The binder covered a broad surface of an HTH HARE-type domain-containing protein from Rhizobium, taking in the flank of a long helix, several lysine-bearing loops, and another helix that displayed tryptophan and arginine. The target sequence may represent a single domain of that protein, and the binder was a three-helix minibinder of 90 residues. All structures and binding effects described here were inferred by computation, and none was observed experimentally.

Target: MTSNIAESLKTLLNQLYEERDKTKAQLDSLEKAISDMEGTYSELLSLTVSPVVEKVDKPKKITLRVKGKVRINPSKEKVAKIVRQMLEDSDKPLSRSEIYKSLDRQGIKIWGKDPEMVLSTMLWRAGPELGIENKKGVGYILKGKDYGILS

Starting binder: NERREKFYRAARLLIKMMPNFYEFIAKIDDPEEIKAQIKSFGEFMDEGDEYLVELAGDDEELEELLEEYRELREEYERLMFERLEEVEEQ

Co-folded model of the target and the binder:
Amino acid sequence: MTSNIAESLKTLLNQLYEERDKTKAQLDSLEKAISDMEGTYSELLSLTVSPVVEKVDKPKKITLRVKGKVRINPSKEKVAKIVRQMLEDSDKPLSRSEIYKSLDRQGIKIWGKDPEMVLSTMLWRAGPELGIENKKGVGYILKGKDYGILS
Amino acid sequence: NERREKFYRAARLLIKMMPNFYEFIAKIDDPEEIKAQIKSFGEFMDEGDEYLVELAGDDEELEELLEEYRELREEYERLMFERLEEVEEQ
Repeated sequence: MTSNIAESLKTLLNQLYEERDKTKAQLDSLEKAISDMEGTYSELLSLTVSPVVEKVDKPKKITLRVKGKVRINPSKEKVAKIVRQMLEDSDKPLSRSEIYKSLDRQGIKIWGKDPEMVLSTMLWRAGPELGIENKKGVGYILKGKDYGILS
Repeated sequence: NERREKFYRAARLLIKMMPNFYEFIAKIDDPEEIKAQIKSFGEFMDEGDEYLVELAGDDEELEELLEEYRELREEYERLMFERLEEVEEQ
């Protein structure tokens, strides 16, 4: 007589237990990840707090070689400022590839295994403060600038 | 030598941090929190890169290892952005 209500409550209770067990497993996994990261962070701090005695005072010279030379990217802030100016001067959105090529023509080399991804990461990190946005399906724009056609 | 040993120890620890950051980010379901963690990762890895550059000096072998560190960082950043996109499209 009360079986439908009792069966519904039992089903709900079992679902709540399963949800609790899943949440507990997720919490245990996070706690392990935090503990591992804290241990690694502590080791890194011990290295960086005791700086290298043989510190080099000059920036390393970069030559364009395939191997055996340290490449130094420009700062993300410098890149973002230059890209802002490009977008101010442009009458249309610019793709990542167009921005990369324009920087390269200006002598601003962005190094990496995937340099265009490195560029987009720089713009993602430093661009928003300068009003730079990447609109999906459109490209890079300045926030608030009218381009006439946006998809 | 002592400079080389410091480089190896620092690089190994920084590289070990990469999967730990990613595993943590992979469990986050809030896109704004994922963004914050990706930014923290970038700032931390930038400081690590500066330290490794200083230690590498003109040592060709260390320069090659620094490039390997940078390539691994690029790959983990790609994975982190893929996670962000996955969460944002839910």

At the start, binder helix 1 lay along the target's long helix, from S29 to L47. Helix 2 met target K76, W124 and R125, while helix 3 ran past the target loops at G68–R71 and G112–D114. Each mutant was made from the best design so far and compared with it. Mutated positions always belong to the binder.

## Mutant 1: E74→L

E74, in helix 3, lay against target G112, K113 and V118 and hydrogen-bonded to the backbone of K113 and D114. Replacing it with leucine was computed to be strongly unfavorable. The mutant could not be placed reliably on the target. Leucine has no side-chain oxygen to accept backbone hydrogen bonds, so the change probably removed an anchor.

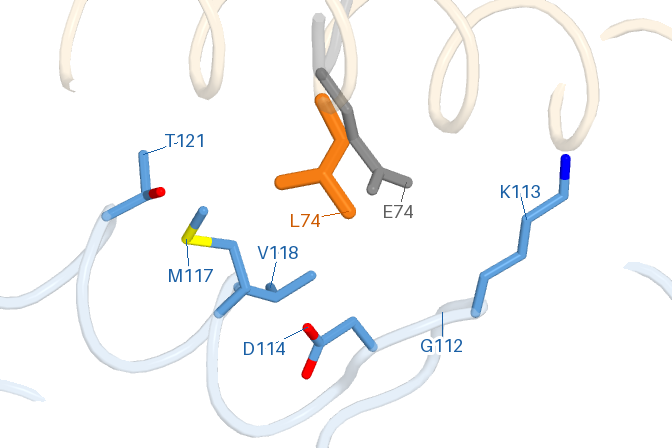
E74→L beside target G112, K113, D114 and V118, with the old side chain gray, the new one orange and target residues blue. Only one of the repeated predictions is pictured each time, with dashes for its possible hydrogen bonds; the text goes by what most predictions agree on, which may be fewer bonds.

## Mutant 2: E63→I

Earlier in helix 3, E63 touched target G68, K69 and V70 and hydrogen-bonded to the K69 backbone. Isoleucine here was computed to be favorable, and the mutation was carried forward. I63 gave up the hydrogen bond and the G68 contact but stayed against K69 and V70. A branched hydrocarbon probably suited the valine and the nonpolar stem of the lysine better than a carboxylate did.

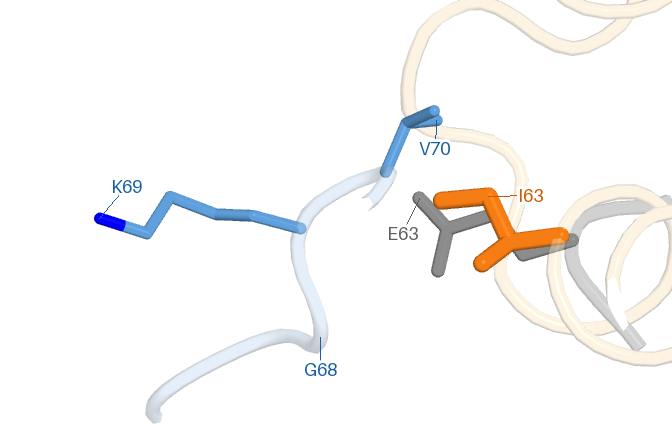
E63→I with target G68, K69 and V70.

## Mutant 3: E74→L

This mutation was repeated with I63 present, where E74 had its earlier contacts and also reached target M117. The computed effect was again highly unfavorable, and no dependable binding arrangement emerged. The gain at position 63 apparently could not make up for losing the glutamate.

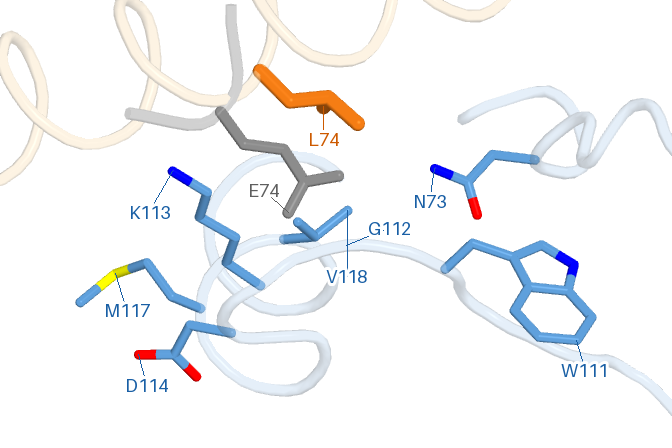
E74→L among target G112, K113, D114, M117 and V118.

## Mutant 4: E2→V

E2, at the beginning of helix 1, had no persistent contact with the target. Valine was computed to be about neutral and was not kept. V2 also stayed out of the interface, which fitted the lack of effect, although the backbone hydrogen bond from binder G42 to target R125 disappeared.

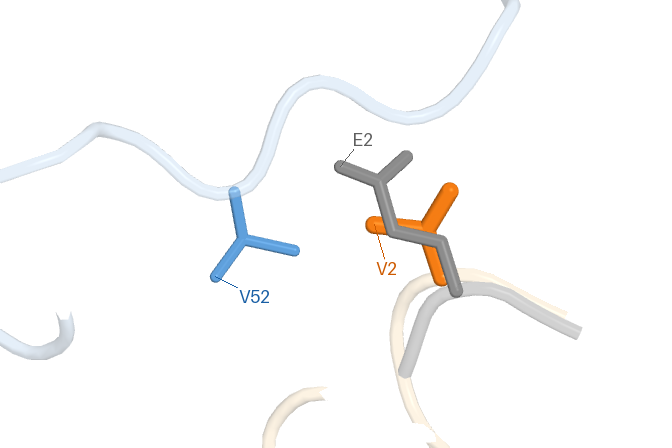
E2→V near target V52.

## Mutant 5: L13→F + E74→V

L13, in helix 1, rested on target T40, E43 and L44, while E74 held the target's G112–D114 loop. Together the mutations were computed to be very unfavorable. The binder moved, F13 had no lasting target contact, V74 touched only M117, and binder K39 left target W124. Valine shared leucine's inability to hydrogen-bond through its side chain, but the bulkier F13 may also have contributed.

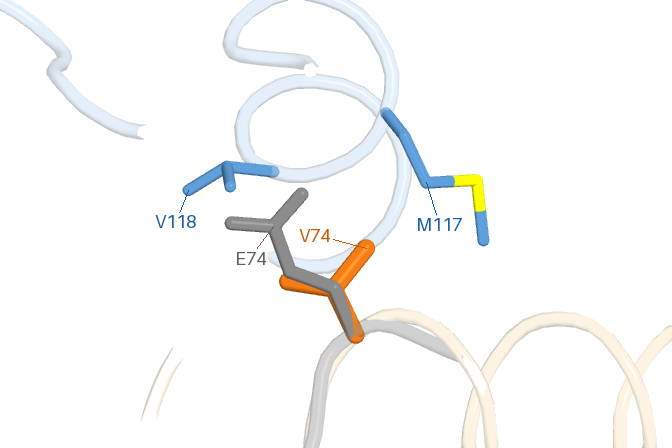
E74→V with target M117 and V118, the old binder superimposed on the new pose.

## Mutant 6: E71→D

E71, in helix 3, leaned on target K113. Shortening it to aspartate was computed to be favorable, and this became the best design so far. D71 still touched K113, and a salt bridge appeared elsewhere, between binder D58 and target R65. The shorter acid preserved a negative charge near the lysine, but the local contacts did not explain the gain.

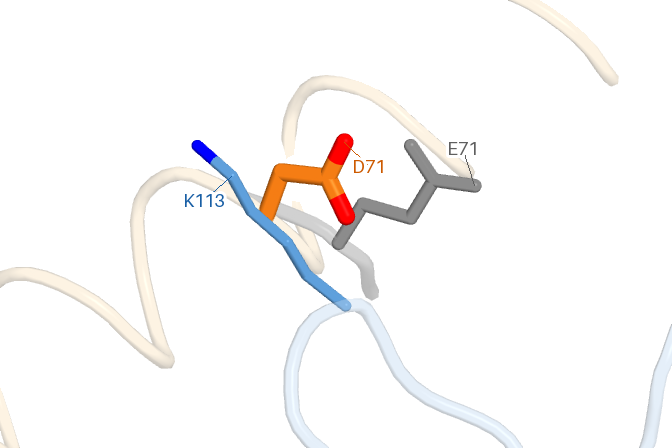
E71→D beside target K113.

## Mutant 7: I38→M + R78→Y

I38, in helix 2, touched target W124. R78, in helix 3, formed a salt bridge with target D114 and lay against M117. The pair was computed to be severely unfavorable, leaving the binder's position uncertain. Tyrosine could not supply the salt bridge, and flexible methionine may have fitted the tryptophan less well, but the two effects could not be separated.

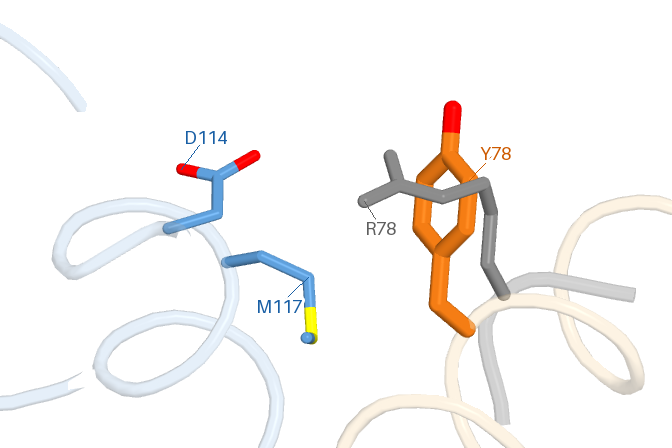
R78→Y with target D114 and M117.

## Mutant 8: Y51→H

Y51, in helix 2, contacted target L47 and T48 and hydrogen-bonded to the L47 backbone. Histidine made essentially no computed difference and was not adopted. The binder nevertheless shifted: H51 sat clear of the target, and binder L13, L14 and F44 all lost touch with target L44. This suggested some tolerance in how the binder met that end of the long helix.

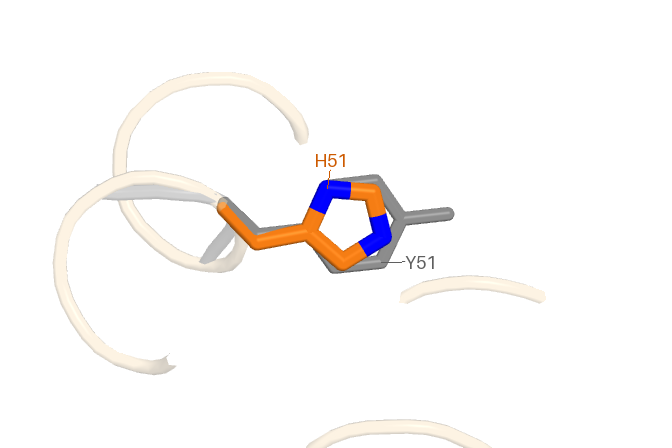
Y51→H, with the old binder superimposed on the new pose and no target residue near enough to draw.

## Mutant 9: F21→M + K39→Q

F21, in helix 1, sat against target M37, and K39, in helix 2, only grazed target W124. This combination was computed to be favorable, and both mutations joined I63 and D71 in the best design so far. M21 kept the M37 contact, and binder K6 gained one with target L47. Q39 settled against W124 and R125 and hydrogen-bonded to the R125 backbone. A neutral amide plausibly suited the arginine's neighborhood better than another positive charge, though neither mutation was tested alone.

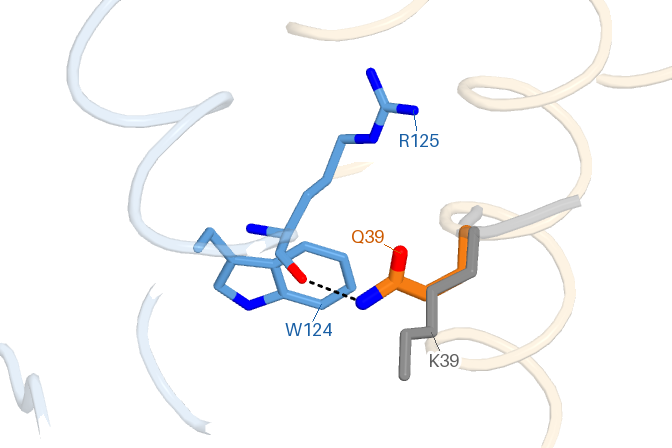
K39→Q with target W124 and R125.

## Mutant 10: E74→G

E74 still hydrogen-bonded to the backbone of target K113 and D114 and touched G112, K113, M117 and V118. Removing its side chain was computed to be deeply unfavorable. G74 made no lasting contact. Binder F81 picked up target M117, but binder K6 left target L47 and Q39 lost its hydrogen bond to target R125. Glycine can weaken a helix, yet the missing carboxylate was the simplest explanation shared with leucine and valine.

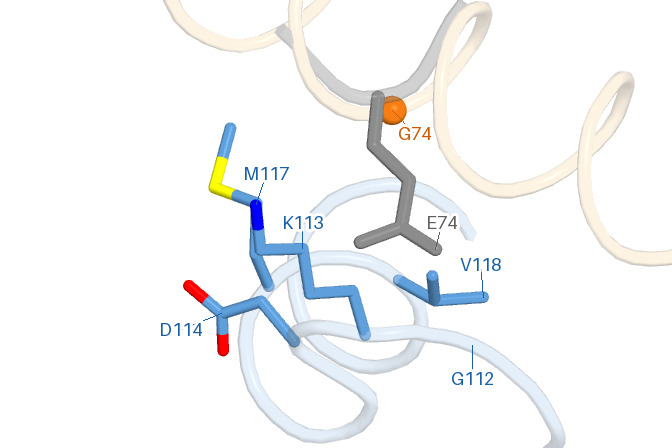
E74→G with target G112, K113, D114, M117 and V118.

## Mutant 11: E77→D + R78→Q

Of these helix 3 neighbors, E77 brushed target T121 and R78 lay against target M117. The double mutant was computed to be unfavorable by a wide margin. D77 fell out of contact, Q78 scarcely reached M117, and binder E74 lost M117 too, although binder E75 gained a salt bridge with target K113. Shortening both side chains may have left this target helix poorly covered.

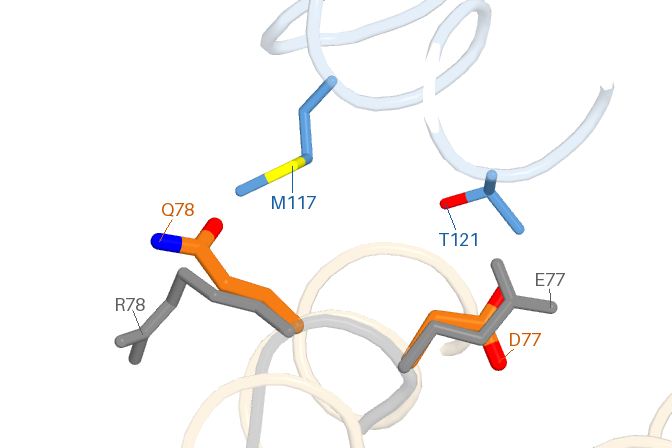
E77→D + R78→Q with target M117 and T121.

## Mutant 12: E54→P + L84→Y

E54, in helix 2, made no regular target contact, whereas L84, in helix 3, touched target W124. The computed outcome was unfavorable. P54 remained outside the interface, and Y84 only skimmed W124. Binder K6 and R9 both lost target L47, and R9 lost its salt bridge with target E43. Proline may have distorted the helix, or tyrosine may have fitted poorly beside the tryptophan.

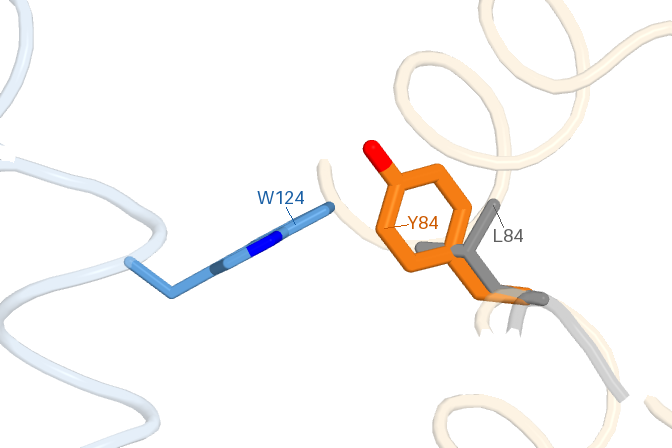
L84→Y beside target W124.

## Mutant 13: E43→D + F81→I

Binder E43, in helix 2, formed salt bridges with target K76 and R125, and F81, in helix 3, covered target T121 and W124. These mutations were computed to be strongly unfavorable as a pair. D43 retained both bridges, while I81 touched only W124 and binder E74 lost target M117. Binder Y51 and E77 gained contacts with target L47 and T121, respectively. Losing the broad aromatic ring was a plausible cause, but the shorter acid could not be ruled out.

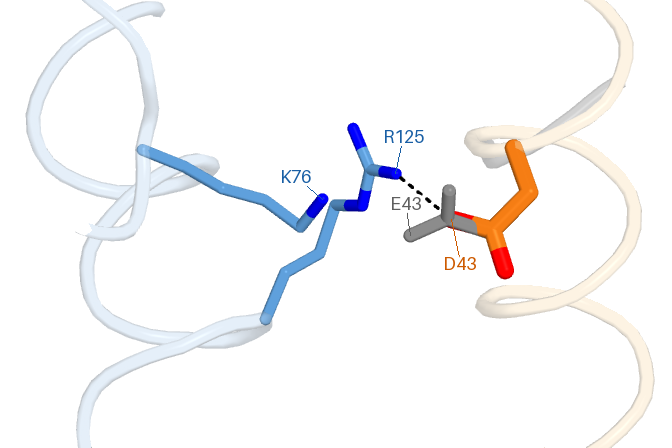
E43→D with target K76 and R125.

## Mutant 14: R78→L

R78's contact in the best design so far was with target M117. Leucine in its place was computed to be unfavorable. L78 still touched M117, and binder E75 gained a salt bridge with target K113, so the contacts gave no clear reason. Like tyrosine and glutamine, leucine lacked a positive charge, which may have mattered near target D114 even without a persistent salt bridge.

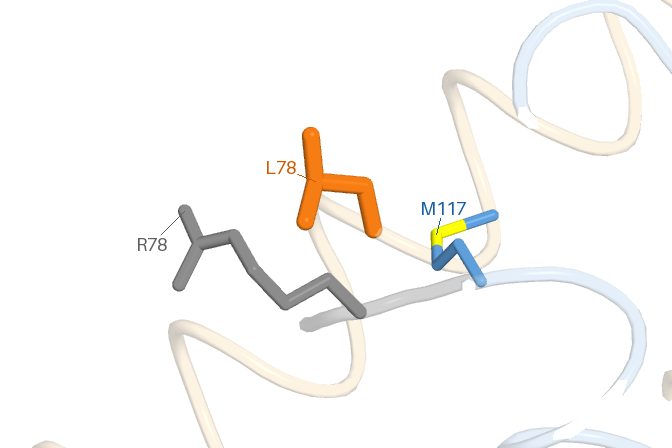
R78→L beside target M117.

## Mutant 15: E67→R

E67, in helix 3, made only glancing contact with target R71. Reversing its charge was computed to be highly unfavorable. R67 found no stable partner, and binder K6 lost target L47, while binder F44 gained target Y41. The acid may have complemented this basic stretch of the target at a distance, whereas arginine would have been repelled.

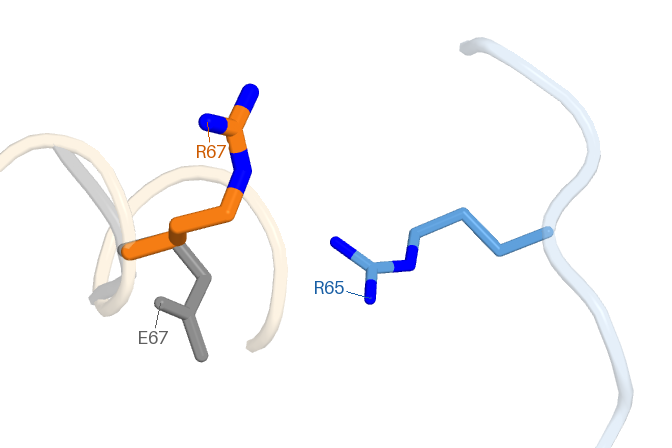
E67→R near target R65, with the old binder superimposed on the new pose.

## Mutant 16: G42→E + F81→W

G42, in helix 2, hydrogen-bonded through its backbone to target R125, and F81 lay over target T121 and W124. Enlarging both was computed to be very unfavorable, and the model could not settle on a trustworthy complex. A side chain at 42 may have obstructed the close approach to R125, or tryptophan may have fitted position 81 less well than phenylalanine.

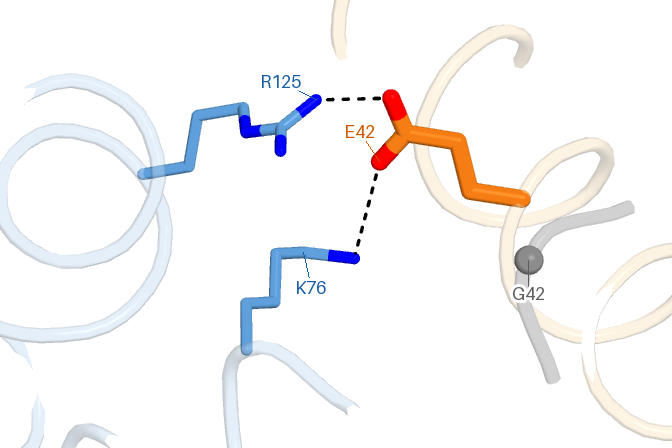
G42→E with target K76 and R125.

## Mutant 17: R70→S

R70, in helix 3, hydrogen-bonded to the backbone of target R71. With serine, the computed effect was large and unfavorable. S70 no longer engaged the target, and binder K6 lost target L47, despite new contacts from binder F44 and Y51 to target Y41 and L47. Serine was probably too short to reach the loop backbone.

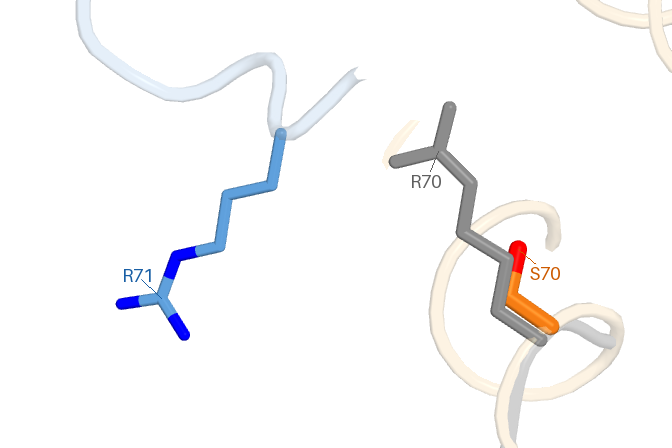
R70→S beside target R71.

## Mutant 18: E67→N + L84→I

E67 lightly touched target R71, and L84 rested on target W124. This pairing was computed to be strongly unfavorable. N67 hydrogen-bonded with R71, I84 kept W124, and binder D71 gained a salt bridge with target R71. However, binder F81 lost target T121, binder K6 lost target L47, and binder E43 came near a like-charged glutamate at position 77. Asparagine, like arginine, removed the negative charge at 67, a possible common cause, though I84 may have shared responsibility.

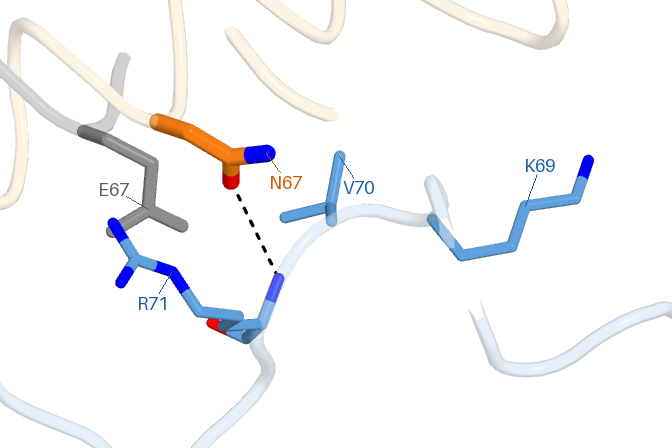
E67→N with target K69, V70 and R71.

## What the predictions favored

The best design overall was mutant 9, carrying F21→M + K39→Q + E63→I + E71→D. It was computed to be far more favorable than the starting binder, and its interface was predicted with confidence.

Final binder: NERREKFYRAARLLIKMMPNMYEFIAKIDDPEEIKAQIQSFGEFMDEGDEYLVELAGDDEELIELLEEYRDLREEYERLMFERLEEVEEQ

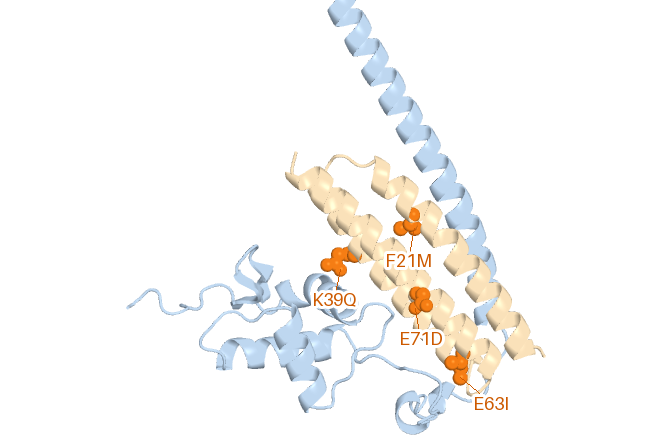
The whole final complex, with the target pale blue, the binder pale orange and side chains that differ from the start as orange spheres.

The predictions favored a binder that held the target's loop backbones with long polar side chains. The clearest cases were glutamate at 74, facing target K113 and D114, and arginine at 70, facing target R71. Along the same helix, they preferred hydrophobic isoleucine at 63 against target K69 and V70, aspartate at 71 beside target K113, an acid at 67, and arginine at 78 by target M117.

Around target W124, the favored design placed nonpolar I38, F81 and L84. Target R125 was met by neutral Q39, the backbone of G42, and acidic E43 and D46, which also paired with target K76. Binder L13, M17, M21 and F24 supplied hydrophobic cover for the long helix. These assignments were less certain, because the positions were changed only in pairs or never tested.

Binder positions 2 and 51 each tolerated the substitution tried. The predictions argued against nonpolar side chains or glycine at 74, a short side chain at 70, and a positive charge at 67. They also disfavored removing the charge at 78 and, more tentatively, adding bulk at 42 or changing the size of the ring at 81.